Student: My starting point is an antibody Fv (VH and VL) against the divalent-cation tolerance protein CutA from Actinomycetes, and I want to begin with the surface of the target that it covers. Residues are numbered sequentially along each chain.
Target, CutA: MTAENVVVTTTTDSEDAARSLAAGAIEARLGACAQVLGPVTSVYRWEGAVQTEPEWRVEIKTTARRSEELTAHLLEHHTYDTPEVITTPITGGSPAYLSWLAEETR
Starting binder, VH and VL: VH: QVQLVQSGAEVKKPGSSVKVSCKASGGTFRKLIISWVRQAPGQGLEWMGGIIIIDDITNYAQKFQGRVTITADESTSTAYMELSSLRSEDTAVYYCARAKKQFGHIRFDVWGKGTTVTVSS VL: QSVLTQPPSVSAAPGQKVTISCSGSSSNIGSYSVSWYQQLPGTAPKLLIYDKKPGSSGIPDRFSGSKSGTSATLGITGLQTGDEADYYCGTADKSLSLGLVFGGGTKLTVL

Co-folded model of the target and the binder:
């Protein structure tokens, strides 16, 4: 397995903010495609108590080569104090799609 | 370190408008969340509204809805608060503050020094 | 009327301990972190405490915050004359997306 392709995932507290992050990443050619999902229910511990809040998730398909720059871009444009920005390997996929992904993030 | 520098004191007549500026330095302006808080003489702090600059999303306290407009100018790294239809009760110190946010949790961690607005006939 | 309730004043002698209470509801203190703001005479507010931690470097250990249910408490030990100030609690509220609701403020006098 090679991690030549990855998904970079972030979350934020509004659909408009999520759409802005997605669009910015694609416009900068740091990702080939982004999906905005939401609202999702985020469950987390805060000050010793379990909290539940709605959030919007952004999933950006890109190459491993671009992932550090994409992460920096998302951090720079995110409004959270400590935003989630995580990278997950794509372990396989249809060849035509993966070729297109590589071409759009060149 | 983010710093916020506000415009100088204003004396206004009832019925007019005031536009207070808040210039930011030491950070990435478009990433900021700027809030406006006022304090009448001898009174407490009152949140008026705020702006998420990167998304151009504003939120206003119900009390000021319709009279307050908050904007930002990325070219000058400056946020503005305009309050219209001024009354003597609007005499106060107006602060801008930088908000930090994680989920729904918010704090105001950097404050301007305040702009005194006096409304008198 | 302020959304959060604080005592209007508290006082204690130098070296003593004082606490300042802040009462709210499930839509604010019950759901969100509480911050405390110190306003020294003639100055802007300053973030003193966020949750249980100092709001910035340079805040002495003798300032602390706690919260239980819909109430929060600022604690100040080793009281000094330089601590004379107005203290405000603030927190998010489910009715707002970007703002804080504040307490009415507590004037601390050091005897």
């Amino acid at each position: 397995m090679t991690a030549e392709n990855v998904v970079v995932t972030t979350t934020t507290d509004s659909e408009d903010a999520a759409r802005s992050l997605a669009a910015g990443a694609i416009e900068a050619r740091l990702g080939a495609c982004a999906q905005v999902l939401g609202p999702v229910t985020s469950v987390y511990r805060w000050e010793g108590a379990v909290q539940t809040e709605p959030e919007w998730r952004v999933e950006i398909k890109t190459t491993a080569r671009r992932s550090e720059e994409l992460t920096a871009h998302l951090l720079e444009h995110h409004t959270y104090d400590t935003p989630e920005v995580i990278t997950t390997p794509i372990t396989g996929g249809s060849p035509a799609y993966l070729s297109w992904l590589a071409e759009e993030t060149r | 370190q983010v710093q916020l520098v506000q415009s100088g004191a204003e004396v206004k007549k009832p019925g007019s408008s005031v536009k207070v500026s808040c210039k930011a330095s030491g950070g990435t302006f478009r990433k900021l969340i700027i809030s406006w808080v006022r304090q009448a003489p001898g009174q407490g702090l009152e949140w008026m509204g705020g702006i998420i600059i990167i998304d151009d999303i504003t939120n206003y306290a119900q009390k000021f809805q319709g009279r307050v407009t908050i904007t930002a100018d990325e070219s000058t790294s400056t946020a503005y608060m305009e309050l219209s239809s001024l009354r003597s009760e609007d005499t106060a110190v107006y602060y801008c503050a930088r908000a930090k946010k994680q989920f729904g949790h918010i704090r105001f961690d950097v404050w301007g020094k305040g702009t005194t607005v006096t409304v008198s006939s | 009327q302020s959304v959060l309730t604080q005592p209007p004043s508290v006082s204690a002698a130098p070296g003593q301990k004082v606490t300042i209470s802040c009462s709210g509801s499930s839509s604010n203190i019950g759901s969100y972190s509480v911050s405390w703001y110190q306003q020294l005479p003639g100055t802007a507010p300053k973030l003193l405490i966020y949750d249980k931690k100092p709001g910035s470097s340079g805040i002495p250990d003798r300032f602390s915050g706690s919260k239980s249910g819909t109430s929060a408490t600022l604690g100040i030990t080793g009281l000094q004359t330089g601590d004379e100030a107005d203290y405000y609690c603030g927190t998010a509220d489910k009715s707002l997306s970007l703002g804080l609701v504040f307490g009415g403020g507590t004037k601390l006098t050091v005897l």
What does that surface look like?

Tutor: It is a mixed patch. One side has helix residues Ala17, Leu75, Glu76 and His77, followed by the loop from Thr79 to Thr82. The other has strand residues Tyr44, Trp46 and Glu55, with Glu47 in a loop and Asp13 in another. So aromatic rings sit among several acidic side chains. The heavy chain covers most of this, and the light chain reaches Trp46 and Glu47. Binder residues carry the prefix H: or L:, and target residues carry none. The incumbent is the best design so far, at first the starting one. Every structure and every binding outcome here comes from a prediction model; no assay has measured any of it.

Student: Trial 1 is H:Ile54Met, in the second heavy-chain loop. Is it predicted to weaken or strengthen binding to the target?

Tutor: It weakens, by prediction, so the incumbent stays. H:Ile54 rests against His77 at the end of a target helix. The model can't place H:Met54 with confidence, so that contact is no longer dependable. Both side chains are hydrophobic; the likely difference is that methionine is floppier and holds the spot less firmly.

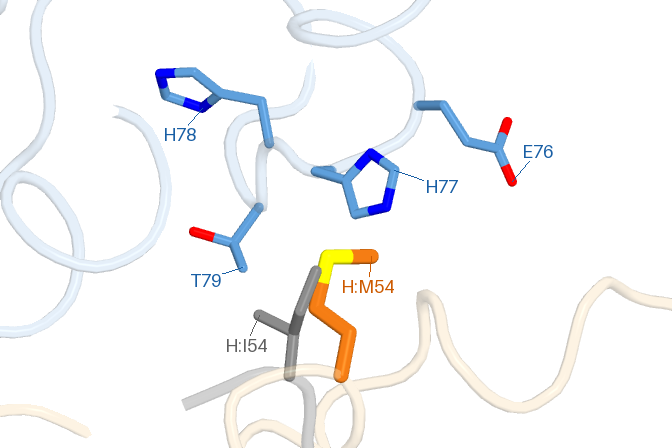
Close-up of H:Ile54Met near Glu76, His77, His78 and Thr79 of the target, with the old side chain in gray, the new one in orange and the target's residues in blue. Dashes in these pictures mark polar contacts in a single prediction; the description keeps to bonds found in a majority of the models.

Student: Trial 2 makes two mutations together, H:Asp55His in the second heavy loop and H:Lys100Arg in the third. Should the pair be considered a predicted gain-of-binding variant?

Tutor: Yes, it gains binding, and the predicted gain is large. Both mutations carry forward in the new incumbent. H:Asp55 only touches Ala17. H:His55 hydrogen-bonds to Ser20 and to the backbone of His77, and lies against Ser20, Leu21 and His77. H:Arg100 keeps the salt bridge to Asp81 that H:Lys100 already makes, and H:Lys101 picks up contact with Thr79. The new bonds at 55 probably help, since histidine offers both a ring and polar atoms, but the mutations come together and neither can be given the credit alone.

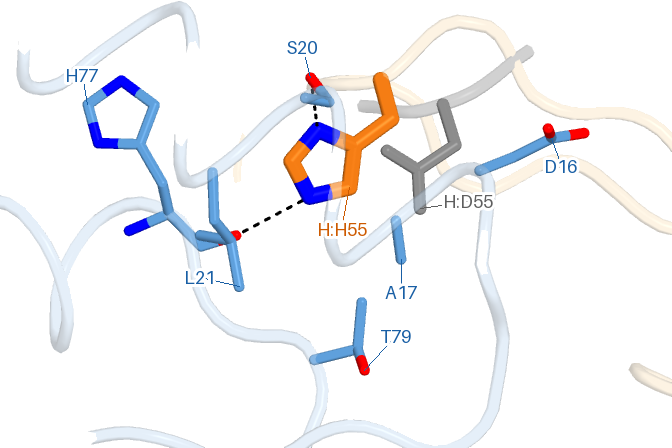
Close-up of H:Asp55His beside Asp16, Ala17, Ser20, Leu21, His77 and Thr79 of the target.

Student: Trial 3 is H:Phe103Arg, in the third heavy loop. Give me a call on the prediction: keep, cut, or indifferent?

Tutor: Keep; binding is predicted to improve, and H:Arg103 joins the incumbent. H:Phe103 lies against Tyr44, Trp46 and Glu55. H:Arg103 gives up Trp46 but stays on Tyr44 and Glu55, adds Glu53 and Tyr80, and forms a salt bridge with Glu55. The mutation comes out ahead even though H:Ile52 and H:Lys101 lose contact with Thr79, and H:Lys101 also leaves Tyr80. The likely reason is charge: arginine can pair with an acid that phenylalanine can only touch.

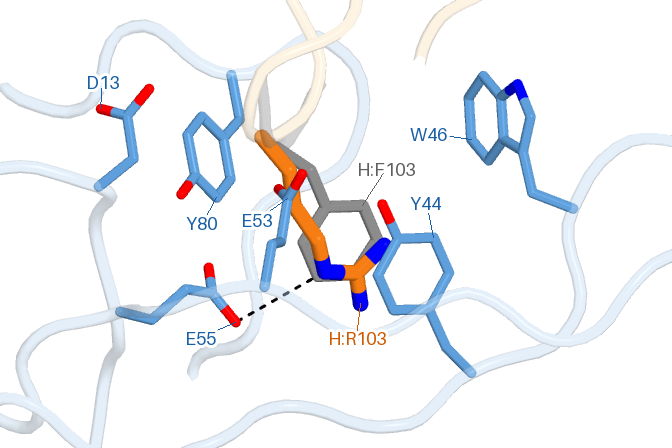
Close-up of H:Phe103Arg with Asp13, Tyr44, Trp46, Glu53, Glu55 and Tyr80 of the target.

Student: Trial 4 is H:His105Pro, in the same loop. Does it cost us anything in predicted binding to the target?

Tutor: Yes, binding is predicted to be lost, and the incumbent stands. H:His105 hydrogen-bonds to Tyr44 and sits against Trp46. H:Pro105 has no lasting contact with the target. Nearby, H:Gln102 loses Tyr80 and H:Arg103 loses Glu53, while L:Tyr32 gains contact with Glu53. Proline's side chain has no polar group to replace the bond to Tyr44, which probably accounts for part of the loss.

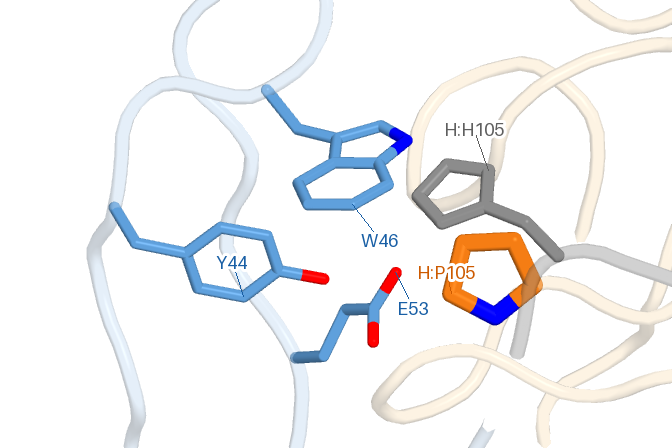
Close-up of H:His105Pro near Tyr44, Trp46 and Glu53 of the target.

Student: Trial 5 pairs H:Arg30Lys in the first heavy loop with L:Ser33Asn in the first light loop. Is the pair expected to increase the affinity of the binder for the target?

Tutor: No; a decrease is expected, and neither mutation is kept. At position 30 little changes: lysine, like arginine, lies along Glu76 and forms a salt bridge with it. At L:33, serine hydrogen-bonds to both Trp46 and Glu47, while asparagine bonds to Trp46 alone and leans on its ring. The lost bond to Glu47 is the more visible change, so the bulkier asparagine is the likelier culprit, but the pairing leaves that unproven.

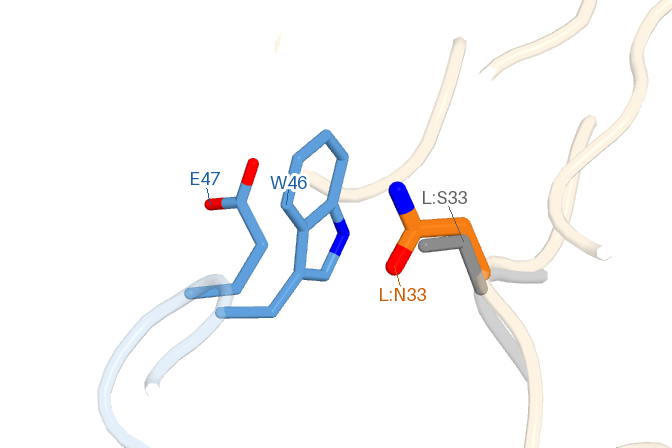
Close-up of L:Ser33Asn beside Trp46 and Glu47 of the target.

Student: My supervisor wants trial 6 checked: is the L:Ser33Trp version predicted to be a better binder than the incumbent?

Tutor: No, it's predicted to be the poorer binder, so L:Ser33 remains. The serine's hydrogen bonds to Trp46 and Glu47 both disappear, and L:Trp33 stacks up against Trp46 instead. H:Gln102 and H:His105 lose their contact with Trp46, and L:Asp51 loses Glu47. A side chain this large probably crowds its neighbours off the tryptophan, and it can't replace both of the serine's bonds.

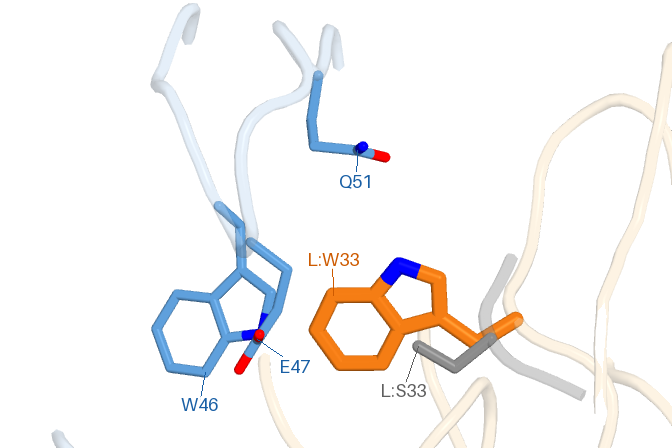
Close-up of L:Ser33Trp with Trp46, Glu47 and Gln51 of the target.

Student: Trial 7 is H:Arg30Glu, which reverses a charge in the first heavy loop. Does the model have it weakening or strengthening binding to the target?

Tutor: Neither; predicted binding is steady, and the incumbent keeps H:Arg30. The arginine lies along Glu76 and forms a salt bridge with it, whereas H:Glu30 has no lasting contact. Two acids should repel, so the contacts alone would suggest a loss. That none is predicted implies that this salt bridge contributes little, perhaps because the glutamate can simply point away.

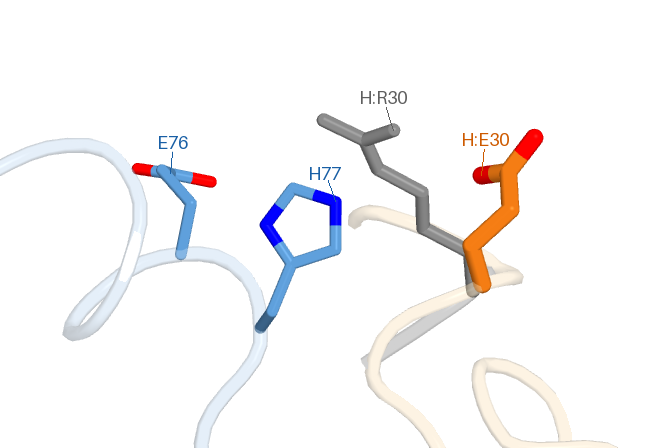
Close-up of H:Arg30Glu near Glu76 and His77 of the target.

Student: Trial 8 is the neighbouring H:Lys31Ile. Should it be considered a gain-of-binding variant on the predictions?

Tutor: No, it loses binding, and the predicted loss is large. The incumbent is unchanged. H:Lys31 hydrogen-bonds to the backbone of Leu75 and rests on Glu76. H:Ile31 has only marginal contact with Glu76 and Thr79. Isoleucine can neither form that hydrogen bond nor offer a positive charge to the glutamate, which plausibly explains the drop.

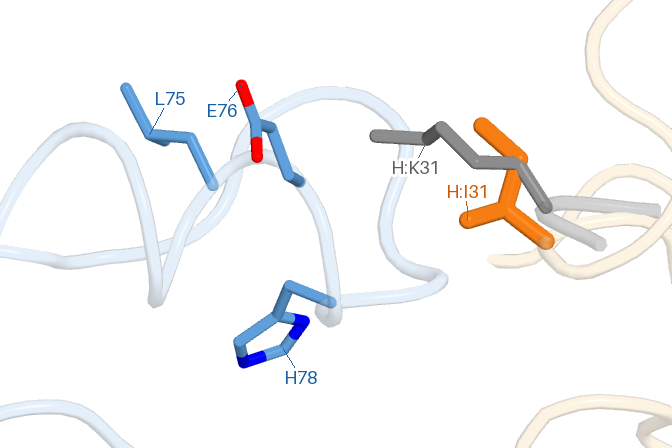
Close-up of H:Lys31Ile beside Leu75, Glu76 and His78 of the target.

Student: Trial 9 returns to the third heavy loop with H:His105Asn. What is your call from the predictions: keep, cut, or indifferent?

Tutor: Cut; binding is predicted to worsen, and H:His105 stays. H:Asn105 still sits against Trp46, but its hydrogen bond goes to Gln51 instead of Tyr44. Around Glu53 the contacts reshuffle: L:Tyr32 and L:Lys94 gain it, the latter through a salt bridge, while H:Arg103 and the backbone of H:Gly104 lose it. Asparagine is polar but smaller and lacks the ring, so it probably fills the histidine's place poorly.

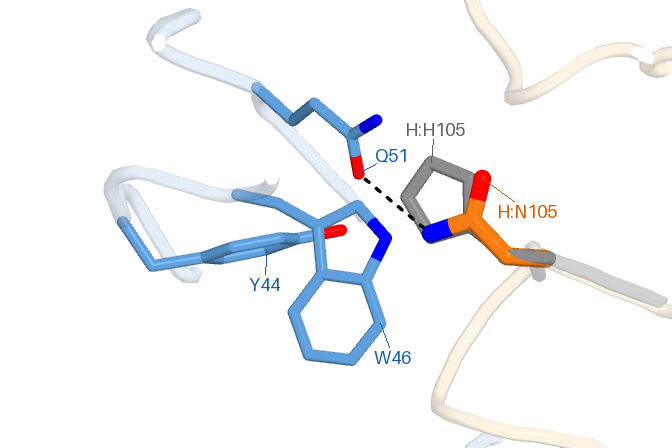
Close-up of H:His105Asn with Tyr44, Trp46 and Gln51 of the target.

Student: Trial 10 combines H:Arg103Gly with L:Tyr32Arg in the first light loop. Does the pair cost us any predicted binding to the target?

Tutor: Yes, some binding is predicted to be lost, and neither mutation is adopted. H:Arg103 contacts Tyr44, Glu53, Glu55 and Tyr80 and pairs with Glu55; H:Gly103 merely grazes Asp13 and Tyr80. L:Tyr32 hardly meets Glu53, whereas L:Arg32 forms a salt bridge with it. H:Ile52 and H:Lys101 also gain Thr79, and the backbone of H:Gly104 loses its hydrogen bond to Glu53. The new salt bridge doesn't make up the difference. Losing a whole charged side chain at 103 is the probable reason, though the pair doesn't separate the two effects.

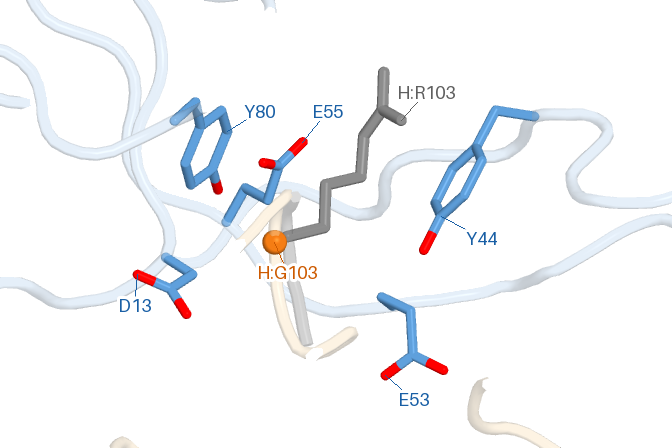
Close-up of H:Arg103Gly near Asp13, Tyr44, Glu53, Glu55 and Tyr80 of the target.

Student: Trial 11 is H:Arg30Tyr. Is an increase in the binder's affinity for the target expected?

Tutor: No; no change is expected, and the incumbent keeps its arginine. H:Tyr30 still lies against Glu76 but replaces the salt bridge with a hydrogen bond, and H:Lys31 gains a salt bridge to the same glutamate. As with glutamate at this position, losing the arginine's charge pairing appears to matter little.

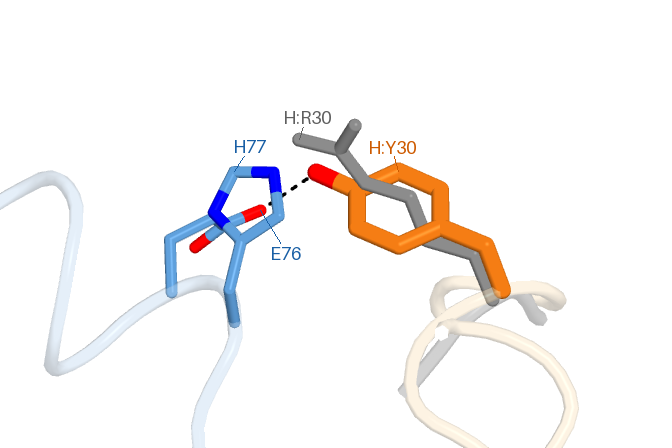
Close-up of H:Arg30Tyr beside Glu76 and His77 of the target.

Student: Another check for my supervisor, trial 12: is the H:Arg103Lys version a better binder than the incumbent, as far as the model can tell?

Tutor: No, they're predicted to be on par, so H:Arg103 stays. H:Lys103 keeps the salt bridge to Glu55 and the contact with Tyr44 and Tyr80, but no longer lies against Glu53 or Glu55. H:Lys31 gains a salt bridge to Glu76, and H:Ile52 gains Thr79. The shared feature is a positive charge facing Glu55, which is probably what counts most here.

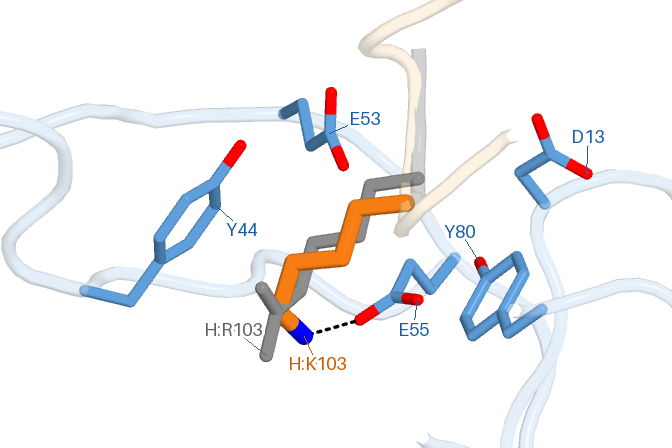
Close-up of H:Arg103Lys with Asp13, Tyr44, Glu53, Glu55 and Tyr80 of the target.

Student: Trial 13 is H:Arg100Asn, in the third heavy loop. Is binding to the target predicted to weaken or strengthen?

Tutor: It weakens, by prediction, and H:Arg100 is retained. The arginine lies against Asp81 and forms a salt bridge with it. H:Asn100 just skims that residue. Asparagine is shorter and neutral, so it can't form the charge pair, and that is the likely reason.

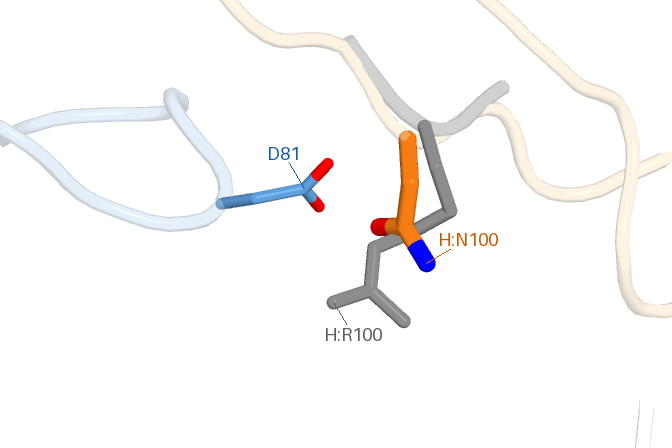
Close-up of H:Arg100Asn near Asp81 of the target.

Student: Trial 14 is L:Asp51Lys, in the second light loop. Should it count as a gain-of-binding variant by prediction?

Tutor: Yes, it gains binding, and L:Lys51 enters the incumbent. L:Asp51 sits close to Glu47, placing two negative charges side by side. L:Lys51 stays against Glu47 and also reaches Trp46. The simplest reading is that a repulsion gives way to an attraction, although the model shows no explicit salt bridge.

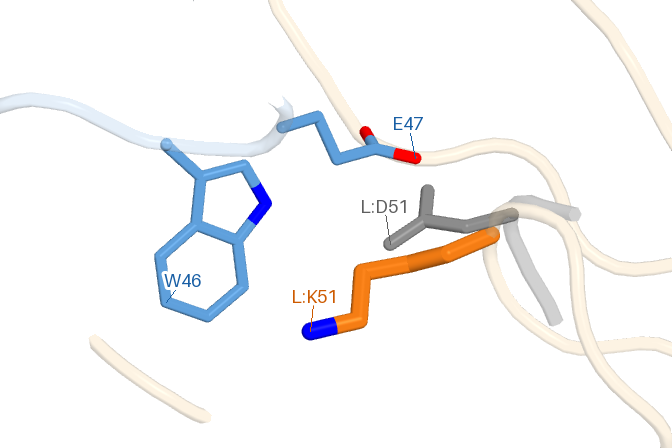
Close-up of L:Asp51Lys beside Trp46 and Glu47 of the target.

Student: Trial 15 joins H:Thr28Ser, near the first heavy loop's start, with H:Phe108Tyr, late in the third. On the predictions, do you keep, cut, or stay indifferent?

Tutor: Indifferent; predicted binding is flat, and neither mutation is taken up. Residue 28 is at the fringe of Glu76 as either threonine or serine, and residue 108 has no lasting target contact in either form. H:Arg30 loses its salt bridge to Glu76, again without a predicted penalty.

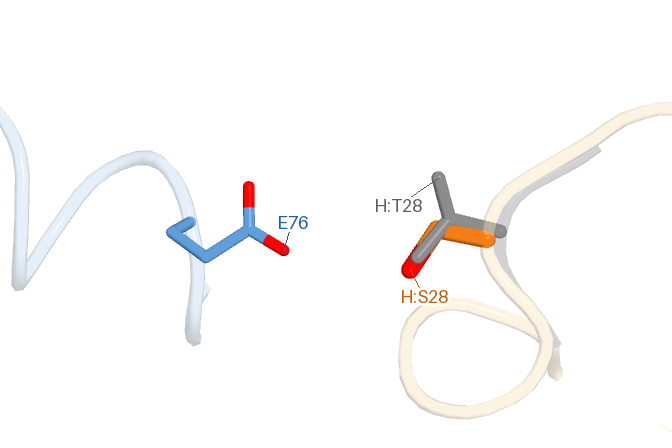
Close-up of H:Thr28Ser, from the paired trial, near Glu76 of the target.

Student: Trial 16 tests H:Thr28Ser alone. Does it cost any predicted binding to the target?

Tutor: No cost; binding is predicted to hold, and the incumbent stays as it is. The slight contact between H:Thr28 and Glu76 is gone with serine, and so is the H:Arg30 salt bridge. Serine is only slightly smaller than threonine, and this edge of the interface seems tolerant.

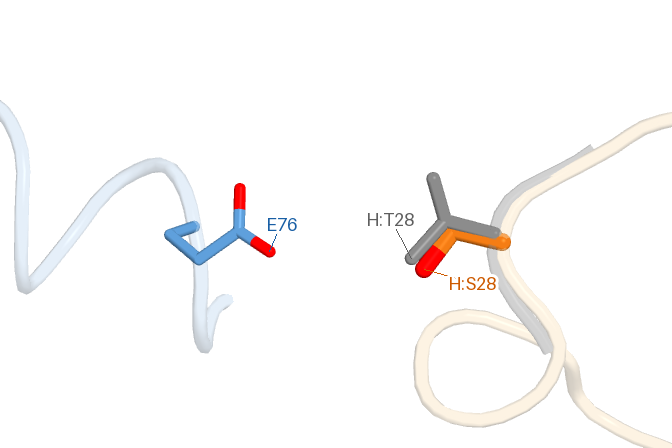
Close-up of H:Thr28Ser, made on its own, near Glu76 of the target.

Student: Trial 17 is H:Leu32Asn, in the first heavy loop. Is it expected to increase the affinity of the binder for the target?

Tutor: No; no change is expected, and H:Leu32 stays. Neither leucine nor asparagine has a lasting contact with the target, so swapping a greasy side chain for a polar one alters nothing visible at the interface.

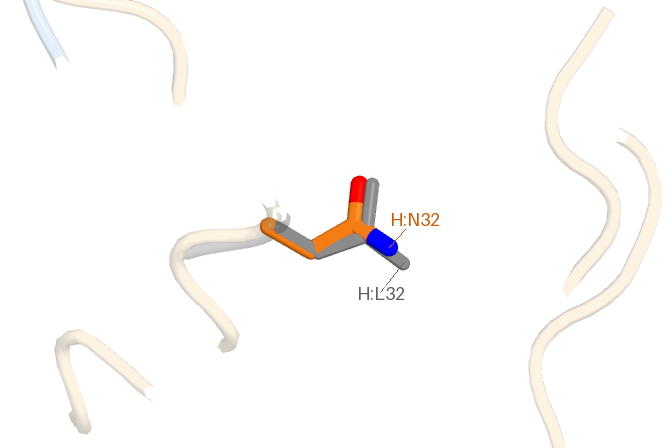
Close-up of H:Leu32Asn, with no target residue close enough to be drawn.

Student: For trial 18, my supervisor asks whether the L:Lys53His version, in the second light loop, is predicted to bind better than the incumbent.

Tutor: No, they're predicted to be on par, and L:Lys53 stays. Neither side chain has a lasting target contact, which fits the flat result.

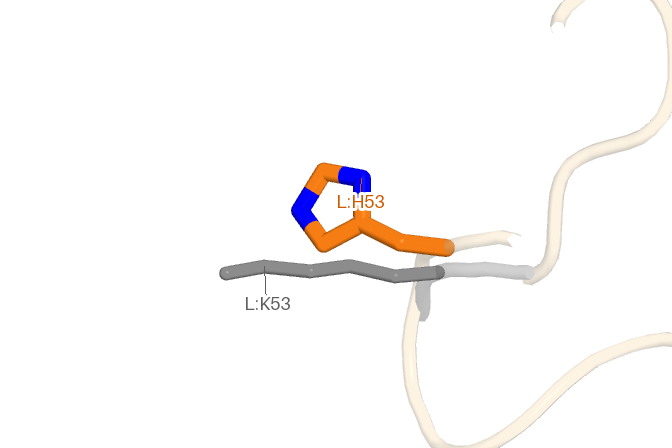
Close-up of L:Lys53His, with no target residue close enough to be drawn.

Student: With the trials finished, which design is the overall best?

Tutor: It is the incumbent from trial 14, carrying H:Asp55His, H:Lys100Arg, H:Phe103Arg and L:Asp51Lys. Its predicted binding is far better than the starting design's, and the model is confident of its interface.
Final binder, VH and VL: VH: QVQLVQSGAEVKKPGSSVKVSCKASGGTFRKLIISWVRQAPGQGLEWMGGIIIIHDITNYAQKFQGRVTITADESTSTAYMELSSLRSEDTAVYYCARARKQRGHIRFDVWGKGTTVTVSS VL: QSVLTQPPSVSAAPGQKVTISCSGSSSNIGSYSVSWYQQLPGTAPKLLIYKKKPGSSGIPDRFSGSKSGTSATLGITGLQTGDEADYYCGTADKSLSLGLVFGGGTKLTVL

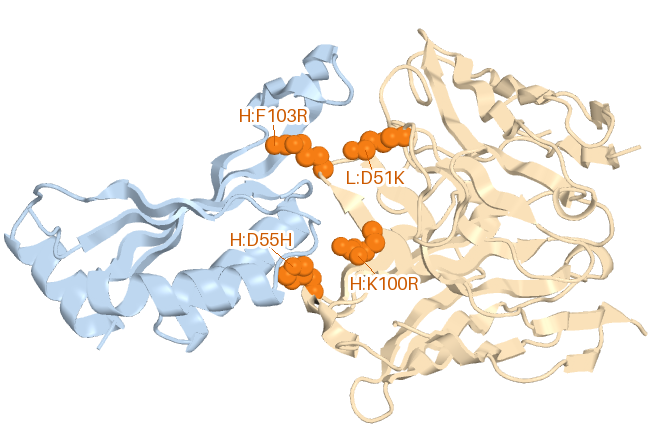
The whole final complex, with the target in pale blue, the binder in pale orange and the side chains that differ from the start as orange spheres.

Student: So what does this target want from a binder?

Tutor: The predictions favor positive charge placed against particular acids. At H:103, arginine or lysine facing Glu55 does better than phenylalanine; glycine does worse than arginine, though it is tried only alongside a light-chain change. At H:100, a basic residue suits Asp81 and asparagine doesn't. At L:51, lysine suits Glu47 better than aspartate does. H:Lys31 is worth keeping beside Leu75 and Glu76, since isoleucine there brings a large predicted loss.

Shape and polarity matter as well. H:105 favors histidine, placed between Tyr44 and Trp46, over proline or asparagine. L:33 favors a small serine that can bond to both Trp46 and Glu47; tryptophan is worse, and asparagine is suspect, though tested only in a pair. H:54 favors isoleucine over methionine against His77. Histidine at H:55 looks promising beside Ser20 and His77, but it arrives with H:Lys100Arg, so its own share is unknown.

Not every charge pair pays. The salt bridge from H:Arg30 to Glu76 can go without a predicted loss, and positions 28 and 32 of the heavy chain and 53 of the light chain tolerate the changes tried. The things to avoid are an acid facing Glu47, a bulky ring at L:33, and the loss of the basic side chains at H:31 and H:100.